Side chains at the interface between a nanobody and an ABM domain

The target was a bacterial ABM domain-containing protein: MTITIIGTVVGRPDTRDELERLLAAQVEPTRSEPGCINYDFHVDANDECIFIFYENWASQADLDAHMVMPHLAPLMGQIDRLLAEPITIRHLRMISSRTADEARMRQG

The starting nanobody, numbered sequentially like the target, was: EVQLVESGGGLVQPGRSLTLSCAASGFRVADYVMGWYRQAPGKQRELVAAIFNRHTGYADSVKGRFTISRDNAKNSIYLQMNSLRPEDTALYYCAAMDRDLPWQYWGQGTQVTVSS

The predicted pose of the binder on its target:
Amino acid sequence: MTITIIGTVVGRPDTRDELERLLAAQVEPTRSEPGCINYDFHVDANDECIFIFYENWASQADLDAHMVMPHLAPLMGQIDRLLAEPITIRHLRMISSRTADEARMRQG
Amino acid sequence: EVQLVESGGGLVQPGRSLTLSCAASGFRVADYVMGWYRQAPGKQRELVAAIFNRHTGYADSVKGRFTISRDNAKNSIYLQMNSLRPEDTALYYCAAMDRDLPWQYWGQGTQVTVSS
Repeated sequence: MTITIIGTVVGRPDTRDELERLLAAQVEPTRSEPGCINYDFHVDANDECIFIFYENWASQADLDAHMVMPHLAPLMGQIDRLLAEPITIRHLRMISSRTADEARMRQG
Repeated sequence: EVQLVESGGGLVQPGRSLTLSCAASGFRVADYVMGWYRQAPGKQRELVAAIFNRHTGYADSVKGRFTISRDNAKNSIYLQMNSLRPEDTALYYCAAMDRDLPWQYWGQGTQVTVSS
């Protein structure tokens, strides 16, 4: 069962560039993990200190394995100094349909 | 209150072994992502090993030499360090992260020094 994650990371104005670089460094290694369907990094259009990850994982087991991957280490070791507030993570299940092409591919 | 207490560090010769322990209180280690990080002088803190459920992860520099384990009954995690090298010299920290509300908790660290 696909697991959808929305992760919100709020930085401080004076160090937001450093936080952005640390968060961006997660993208390519995470996209290479087994079961990672997508891993998309965003900044809020109106507040450049607010970052959002939009993720889909093929299974809970794949997401659990992600939590122990070594490429998370630079972020985990520094992120508490760079945050303006605690990270928020929402676990979601998609209830709308995907496009016809994407729906056909997921059915495999 | 959450506490993480590391122990087992010390001075050892290259090629020898050490086991680090981390006793947790205020939460169940089985419910958290648990890990070992290390920091050498002048360097950033880096992941050594992590464990969550039945999954483990290791930094490339320690793969095959170090093993993380968890004992739920003792509410503790361990790091077995074999074939120690001088570059393993660092302050080693136990860390915990809640996957649903990712708070990072850190211990005070235990020093490992590998020298002739």

All structures and binding effects described here were predicted by computation, and none was measured.

The first trial changed the binder's histidine 55 to aspartate and methionine 97 to aspartate, and predicted affinity was far lower. His55 had rested against the target's Asp64 and Ala65, and Met97 against its Met76. The variant could not be placed reliably, but both mutations looked costly: one put a negative charge near another, and the other replaced a hydrophobic contact with a carboxylate. The starting design remained the reference, the best so far.

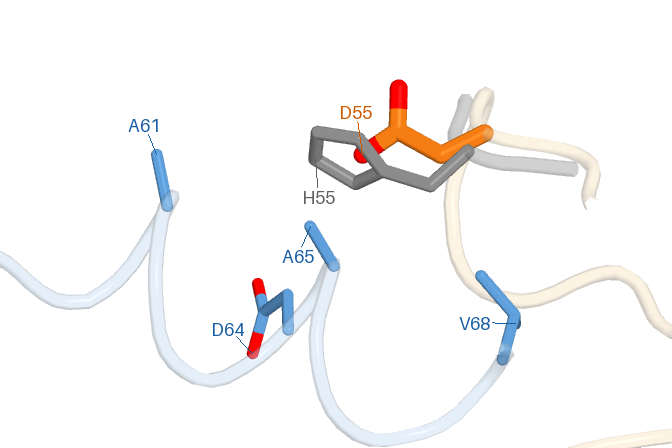
Histidine 55 to aspartate, laid onto the reference pose, with the old side chain gray, the new one orange, and target residues including Asp64 and Ala65 blue. These views use one predicted model apiece and draw its polar contacts as dashes; the discussion ignores those that don't recur across predictions.

Trial 2 changed alanine 59 to tyrosine and aspartate 100 to leucine, and came out behind in the prediction. Ala59 had only grazed the target's Pro70, and Asp100 its Ile89 and His91. Such light contacts did not explain the loss, and the variant gave no dependable structure to inspect.

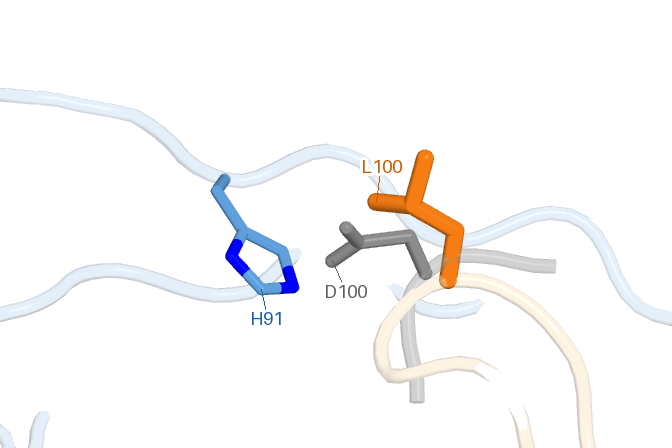
Aspartate 100 to leucine, beside the target's His91.

Methionine 34 to valine and phenylalanine 52 to leucine, in trial 3, left predicted affinity about the same. Position 34 had no consistent contact with the target either way. Leu52 lay against the target's Asp64 and Met67 just as Phe52 had, suggesting that a nonpolar side chain could serve there without being aromatic. Neither mutation was kept.

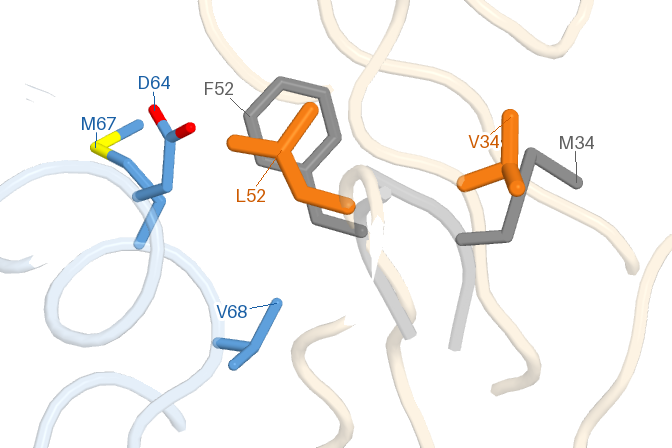
Phenylalanine 52 to leucine and methionine 34 to valine, with the target's Asp64, Met67 and Val68.

In trial 4, glycine 57 to aspartate and alanine 59 to leucine were predicted to impair binding severely. The original residues had brushed the target's Val68 and Pro70, respectively, and no trustworthy pose emerged for the variant. A charge beside that nonpolar patch may have been hard to accommodate, although this pair alone could not show which mutation mattered.

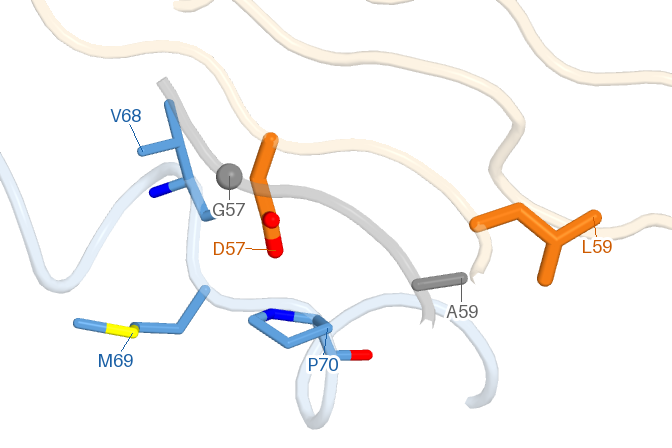
Glycine 57 to aspartate and alanine 59 to leucine, near the target's Val68, Met69 and Pro70.

Trial 5 combined alanine 50 to methionine with threonine 56 to tyrosine, and predicted affinity was lower. Ala50 had sat directly against the target's Val68, with Thr56 at the edge of the same residue. Both replacements were much larger, so crowding was a plausible cause, though the new arrangement was too uncertain to confirm it.

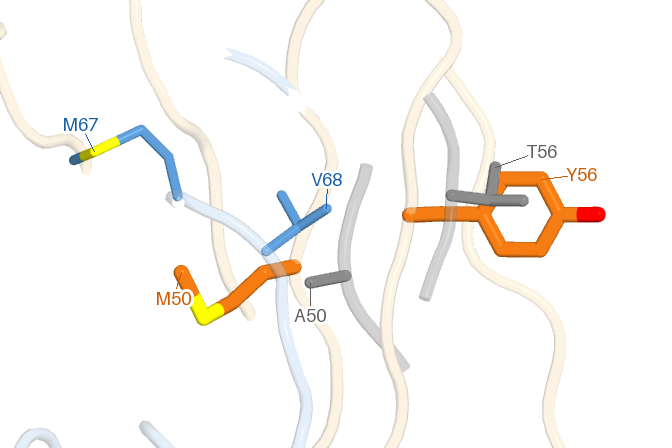
Alanine 50 to methionine and threonine 56 to tyrosine, with the target's Met67 and Val68.

Phenylalanine 52 to leucine returned in trial 6 alongside glycine 57 to asparagine, and the prediction hardly moved. Leu52 kept the same partners, while Asn57 reached across the target's Val68, Met69 and Pro70. Elsewhere, the binder's Met97 and Pro102 picked up the target's Met67 and Thr88, respectively. The broader contact brought no predicted advantage, and the reference stayed.

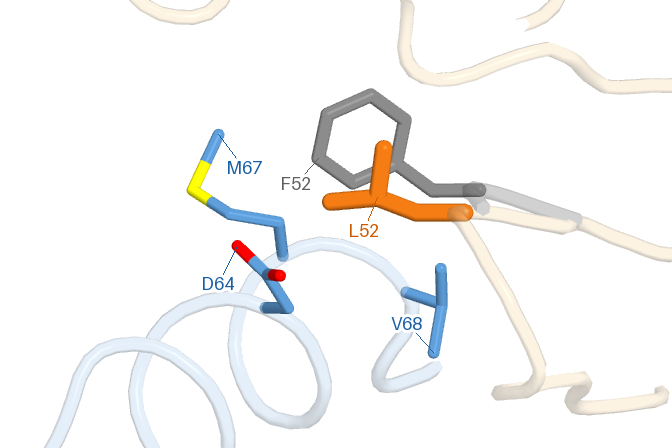
Phenylalanine 52 to leucine, beside the target's Asp64, Met67 and Val68.

Trial 7 changed phenylalanine 52 to tyrosine and glycine 57 to arginine, and came out far behind in the prediction. Phe52 had leaned on the target's Asp64 and Met67, and Gly57 had skimmed its Val68, but their replacements could not be located with confidence. A poorly accommodated hydroxyl, a long charged side chain where there had been none, or both could have been responsible.

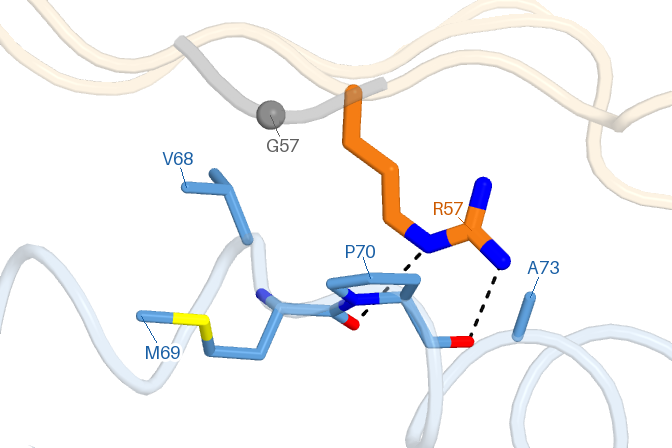
Glycine 57 to arginine, with the target's Val68, Met69, Pro70 and Ala73.

With alanine 50 to lysine and glutamine 104 to alanine, in trial 8, predicted affinity was much lower. Lysine brought length and charge to the spot where a methyl group had met the target's Val68. Alanine removed the side chain of a residue that had both touched the target's Met76 and hydrogen-bonded to its backbone. Either could have hurt, and no reliable pose was available to judge between them.

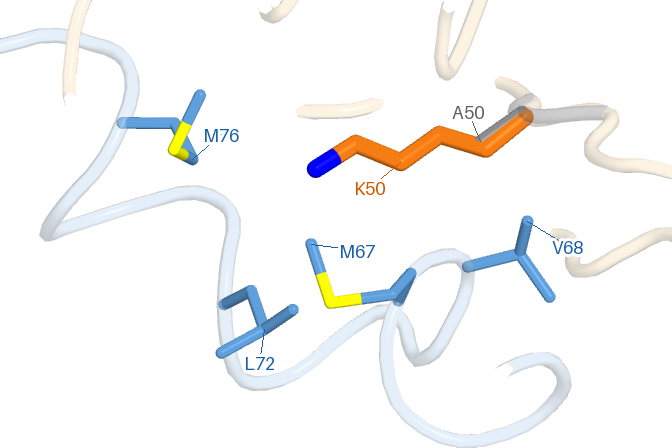
Alanine 50 to lysine, laid onto the reference pose, with the target's Met67, Val68, Leu72 and Met76.

Trial 9 paired alanine 59 to leucine with aspartate 100 to glutamate and finished level with the reference in the prediction. Leu59 lost the faint contact with the target's Pro70, while Glu100 stayed at the fringe of its Ile89 and His91. Neither was kept, but the tolerance of Leu59 pointed to the binder's Asp57 as the likelier problem in trial 4.

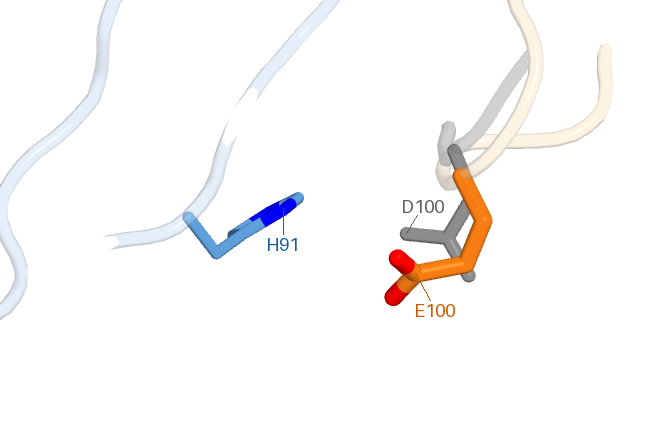
Aspartate 100 to glutamate, beside the target's His91.

In trial 10, proline 102 to phenylalanine and glutamine 104 to glutamate made no appreciable difference to predicted binding. Pro102 had contacted the target's Ile87 and Ile89, whereas Phe102 settled against its Pro86. Glu104 gave up the hydrogen bond and packing with the target's Met76 and sat near the like charge of its Asp80. One mutation might have masked the other, and the starting design remained the reference.

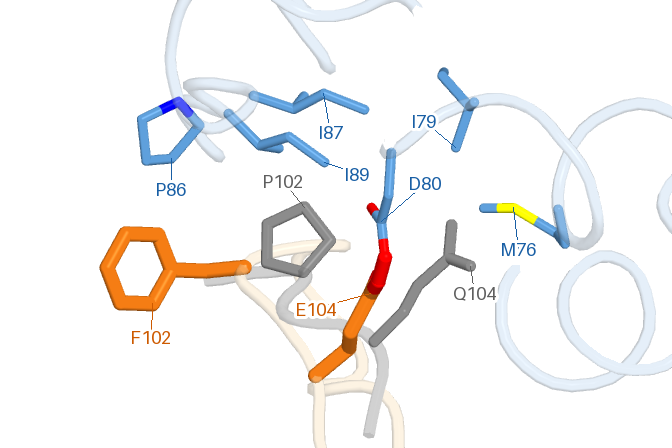
Proline 102 to phenylalanine and glutamine 104 to glutamate, with the target's Met76, Asp80, Pro86, Ile87 and Ile89.

Trial 11 changed histidine 55 to alanine and leucine 101 to threonine, and was predicted to improve binding. Ala55 kept contact with the target's Ala65 but let go of its Asp64. That aspartate gained packing from the binder's Asn53 and lost a salt bridge to the binder's Arg99. Thr101 lightly touched the target's Ile87, where leucine had found no steady partner. A smaller residue at 55 may have let its loop settle better, but the contacts did not clearly explain the gain. Both mutations entered the new reference.

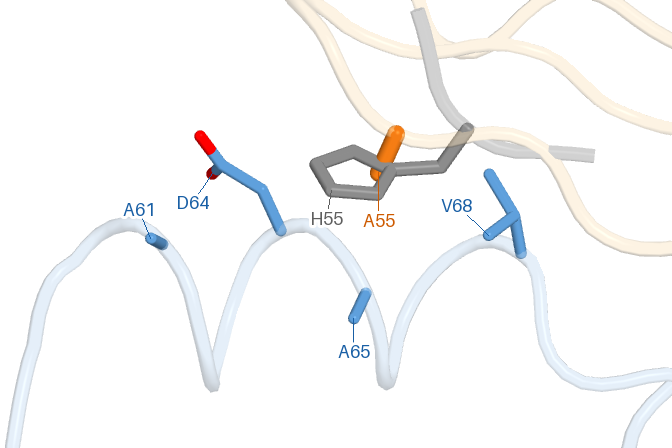
Histidine 55 to alanine, with the target's Ala61, Asp64, Ala65 and Val68.

Alanine 50 to threonine and asparagine 53 to histidine, in trial 12, lowered predicted affinity. Thr50 still met the target's Val68 and even added a hydrogen bond to its backbone, while His53 preserved the hydrogen bond and packing with the target's Asp64. Nothing in these contacts accounted for the loss, though once again a setback had accompanied a larger residue at 50.

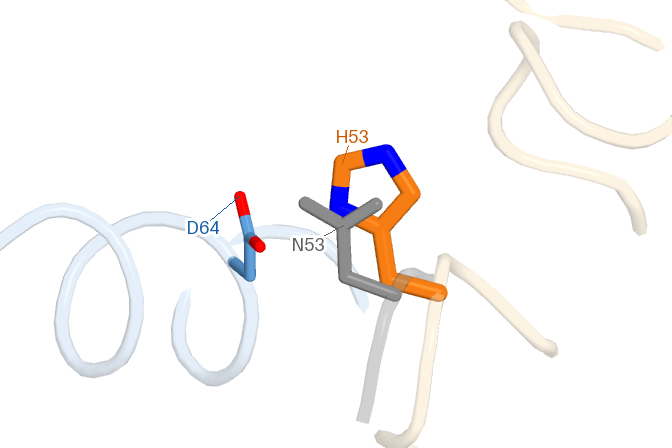
Asparagine 53 to histidine, beside the target's Asp64.

Trial 13 changed asparagine 53 to lysine and arginine 99 to valine, leaving predicted binding essentially unchanged. Lys53 exchanged a hydrogen bond with the target's Asp64 for a salt bridge. Val99 only brushed the target's Met67, whereas arginine had rested on its His91, and the binder's Asp100 lost a hydrogen bond to that histidine. Gains and losses may have cancelled, and neither mutation was retained.

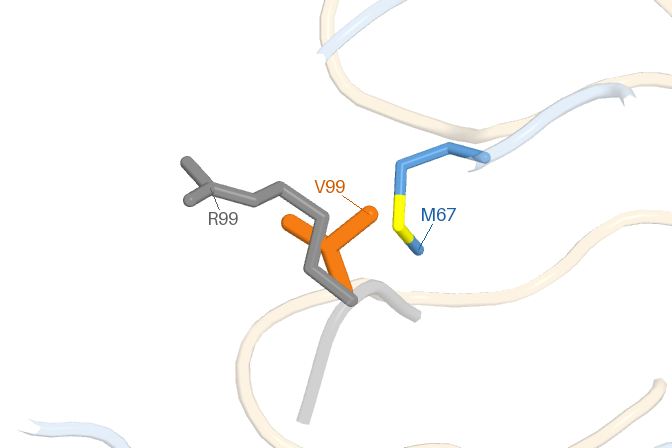
Arginine 99 to valine, with the earlier binder laid onto the new pose, near the target's Met67.

Threonine 56 to glutamate and aspartate 100 to threonine, in trial 14, also tied with the reference in the prediction and were set aside. Position 56 remained at the margin of the target's Val68. Thr100 lost the hydrogen bond to the target's His91 but kept a backbone-to-backbone bond with its Ile89, suggesting that the histidine contact was dispensable.

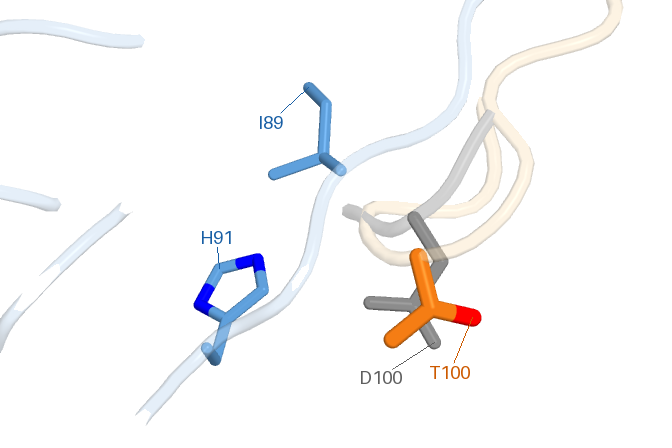
Aspartate 100 to threonine, with the target's Ile89 and His91.

In trial 15, valine 33 to leucine and tyrosine 58 to phenylalanine were predicted to impair binding. Leu33 still lay against the target's Met67, and Phe58 still just reached its Pro70. The unchanged partners left the result unexplained, although leucine's extra length and different branching may have fitted the methionine less well.

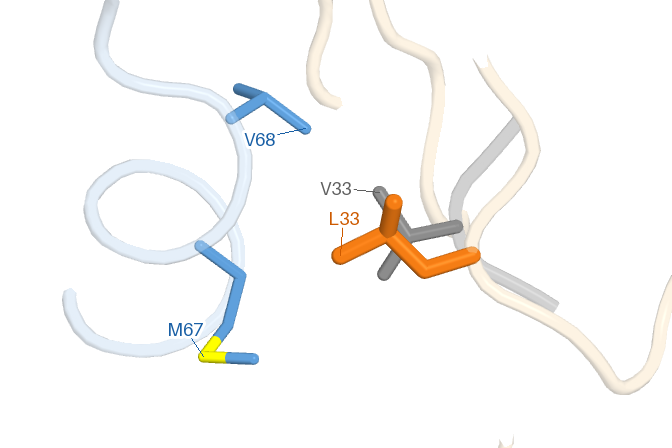
Valine 33 to leucine, beside the target's Met67 and Val68.

Trial 16 joined phenylalanine 52 to tyrosine with glycine 57 to leucine, and predicted affinity fell sharply. The old residues had faced the target's Asp64, Met67 and Val68, and the variant found no convincing placement. Tyr52 had now appeared in two large losses, casting suspicion on its hydroxyl. Each time, however, a bulky residue had also replaced Gly57, so the causes could not be separated.

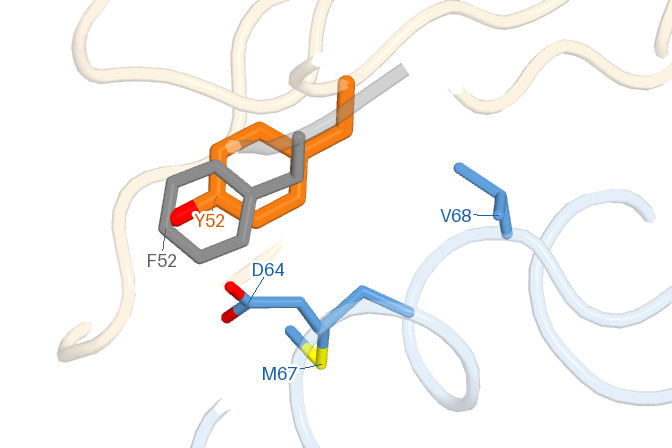
Phenylalanine 52 to tyrosine, with the target's Asp64, Met67 and Val68.

Trial 17 combined asparagine 53 to histidine with arginine 99 to proline, and came out far ahead in the prediction. His53 maintained the hydrogen bond and packing with the target's Asp64. Pro99 gave up arginine's contact with the target's His91 and only grazed its Met67 and Ile89. Further along this loop, CDR3, Pro102 gained a backbone-to-backbone hydrogen bond with the target's Ile87, and Trp103 gained packing against its Asp80. The binder's Leu47 meanwhile lost the target's Ala73.

Proline restricts the backbone, so it may have held the loop in a shape suited to the target's strand. His53 had also appeared in the predicted loss of trial 12, which made proline the more tempting explanation, but neither was tested alone. Both were carried into the reference.

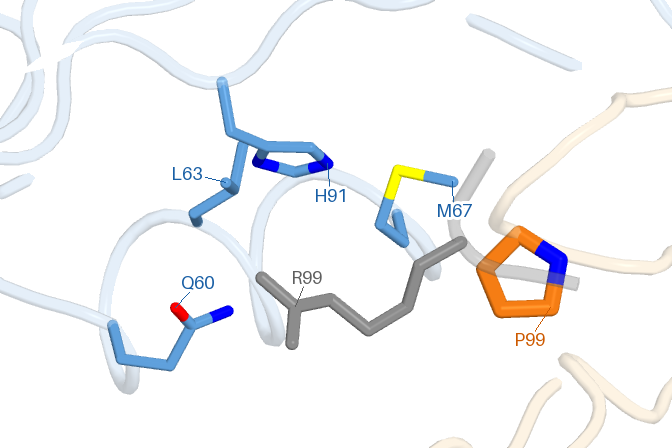
Arginine 99 to proline, with the target's Gln60, Leu63, Met67 and His91.

In trial 18, with proline 102 to phenylalanine and tryptophan 103 to isoleucine, predicted affinity was higher. Phe102 retained the target's Ile87 and Ile89 and also reached its Met67, a nonpolar cluster well suited to an aromatic ring. The backbone bond to Ile87 passed from the binder's position 102 to Thr101. Ile103 kept only the target's Pro86, surrendering tryptophan's hydrogen bond to Asp80 and its contacts with Asp80 and Glu85. The binder's Gln104 regained the target's Met76, while Trp106 lost the target's Gly77.

Phe102 had sat differently in trial 10, with no net predicted gain, so any benefit from the ring probably depended on its neighbours. Both mutations were kept.

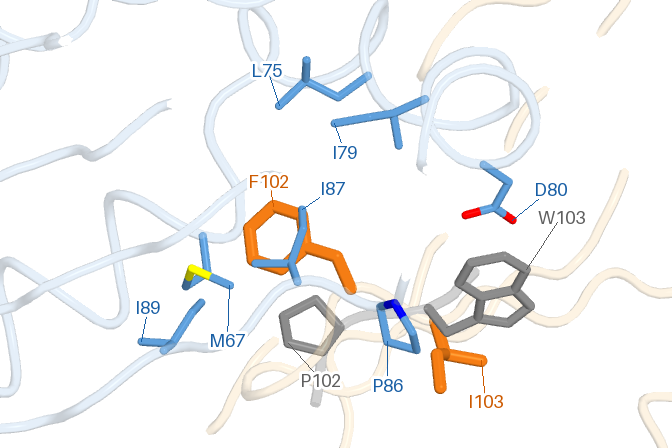
Proline 102 to phenylalanine and tryptophan 103 to isoleucine, with the target's Met67, Asp80, Pro86, Ile87 and Ile89.

That variant was the best overall, with a confidently modelled interface and a predicted affinity far above that of the start. It carried His53, Ala55, Pro99, Thr101, Phe102 and Ile103, in this sequence: EVQLVESGGGLVQPGRSLTLSCAASGFRVADYVMGWYRQAPGKQRELVAAIFHRATGYADSVKGRFTISRDNAKNSIYLQMNSLRPEDTALYYCAAMDPDTFIQYWGQGTQVTVSS

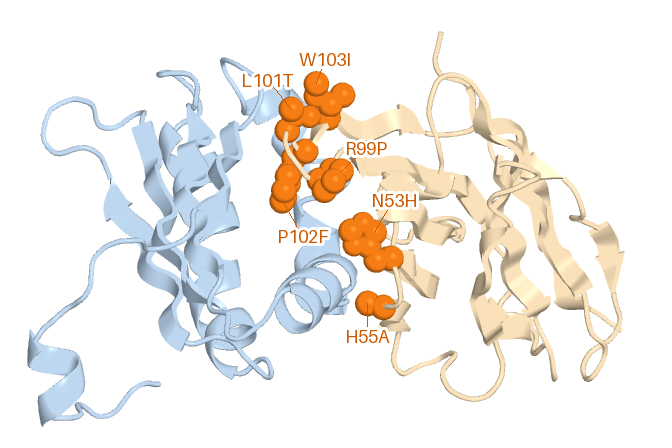
The final complex, with the target pale blue, the binder pale orange, and side chains that differ from the start as orange spheres.

Taken together, the predictions favored a largely nonpolar binding surface with a few well-placed polar groups. On the target's helices, Met67 was covered by the binder's Val33 and Phe52, Val68 by its Ala50, and Pro70 by its Leu47. The target's Met76 was surrounded by the binder's Tyr37, Met97, Gln104 and Trp106. Near the target's Asp64, the preferred arrangement was phenylalanine or leucine at binder position 52, a hydrogen-bonding residue such as histidine at 53, and a small one at 55. In CDR3, it was proline at 99, a backbone bond from Thr101 to the target's Ile87, and phenylalanine at 102 bridging helix and strand, with isoleucine beside it. Binder position 100 tolerated glutamate or threonine.

The predictions disfavored variants that enlarged Ala50 or Val33, put aspartate at 55 and 97, or placed a charged or bulky nonpolar residue at 57, where asparagine was tolerated. Tyrosine at 52 remained suspect. Because every mutation came with a partner, these preferences rested on combinations, and the combinations favored were those that appeared to fit the target's shape, even at the price of a salt bridge or a hydrogen bond.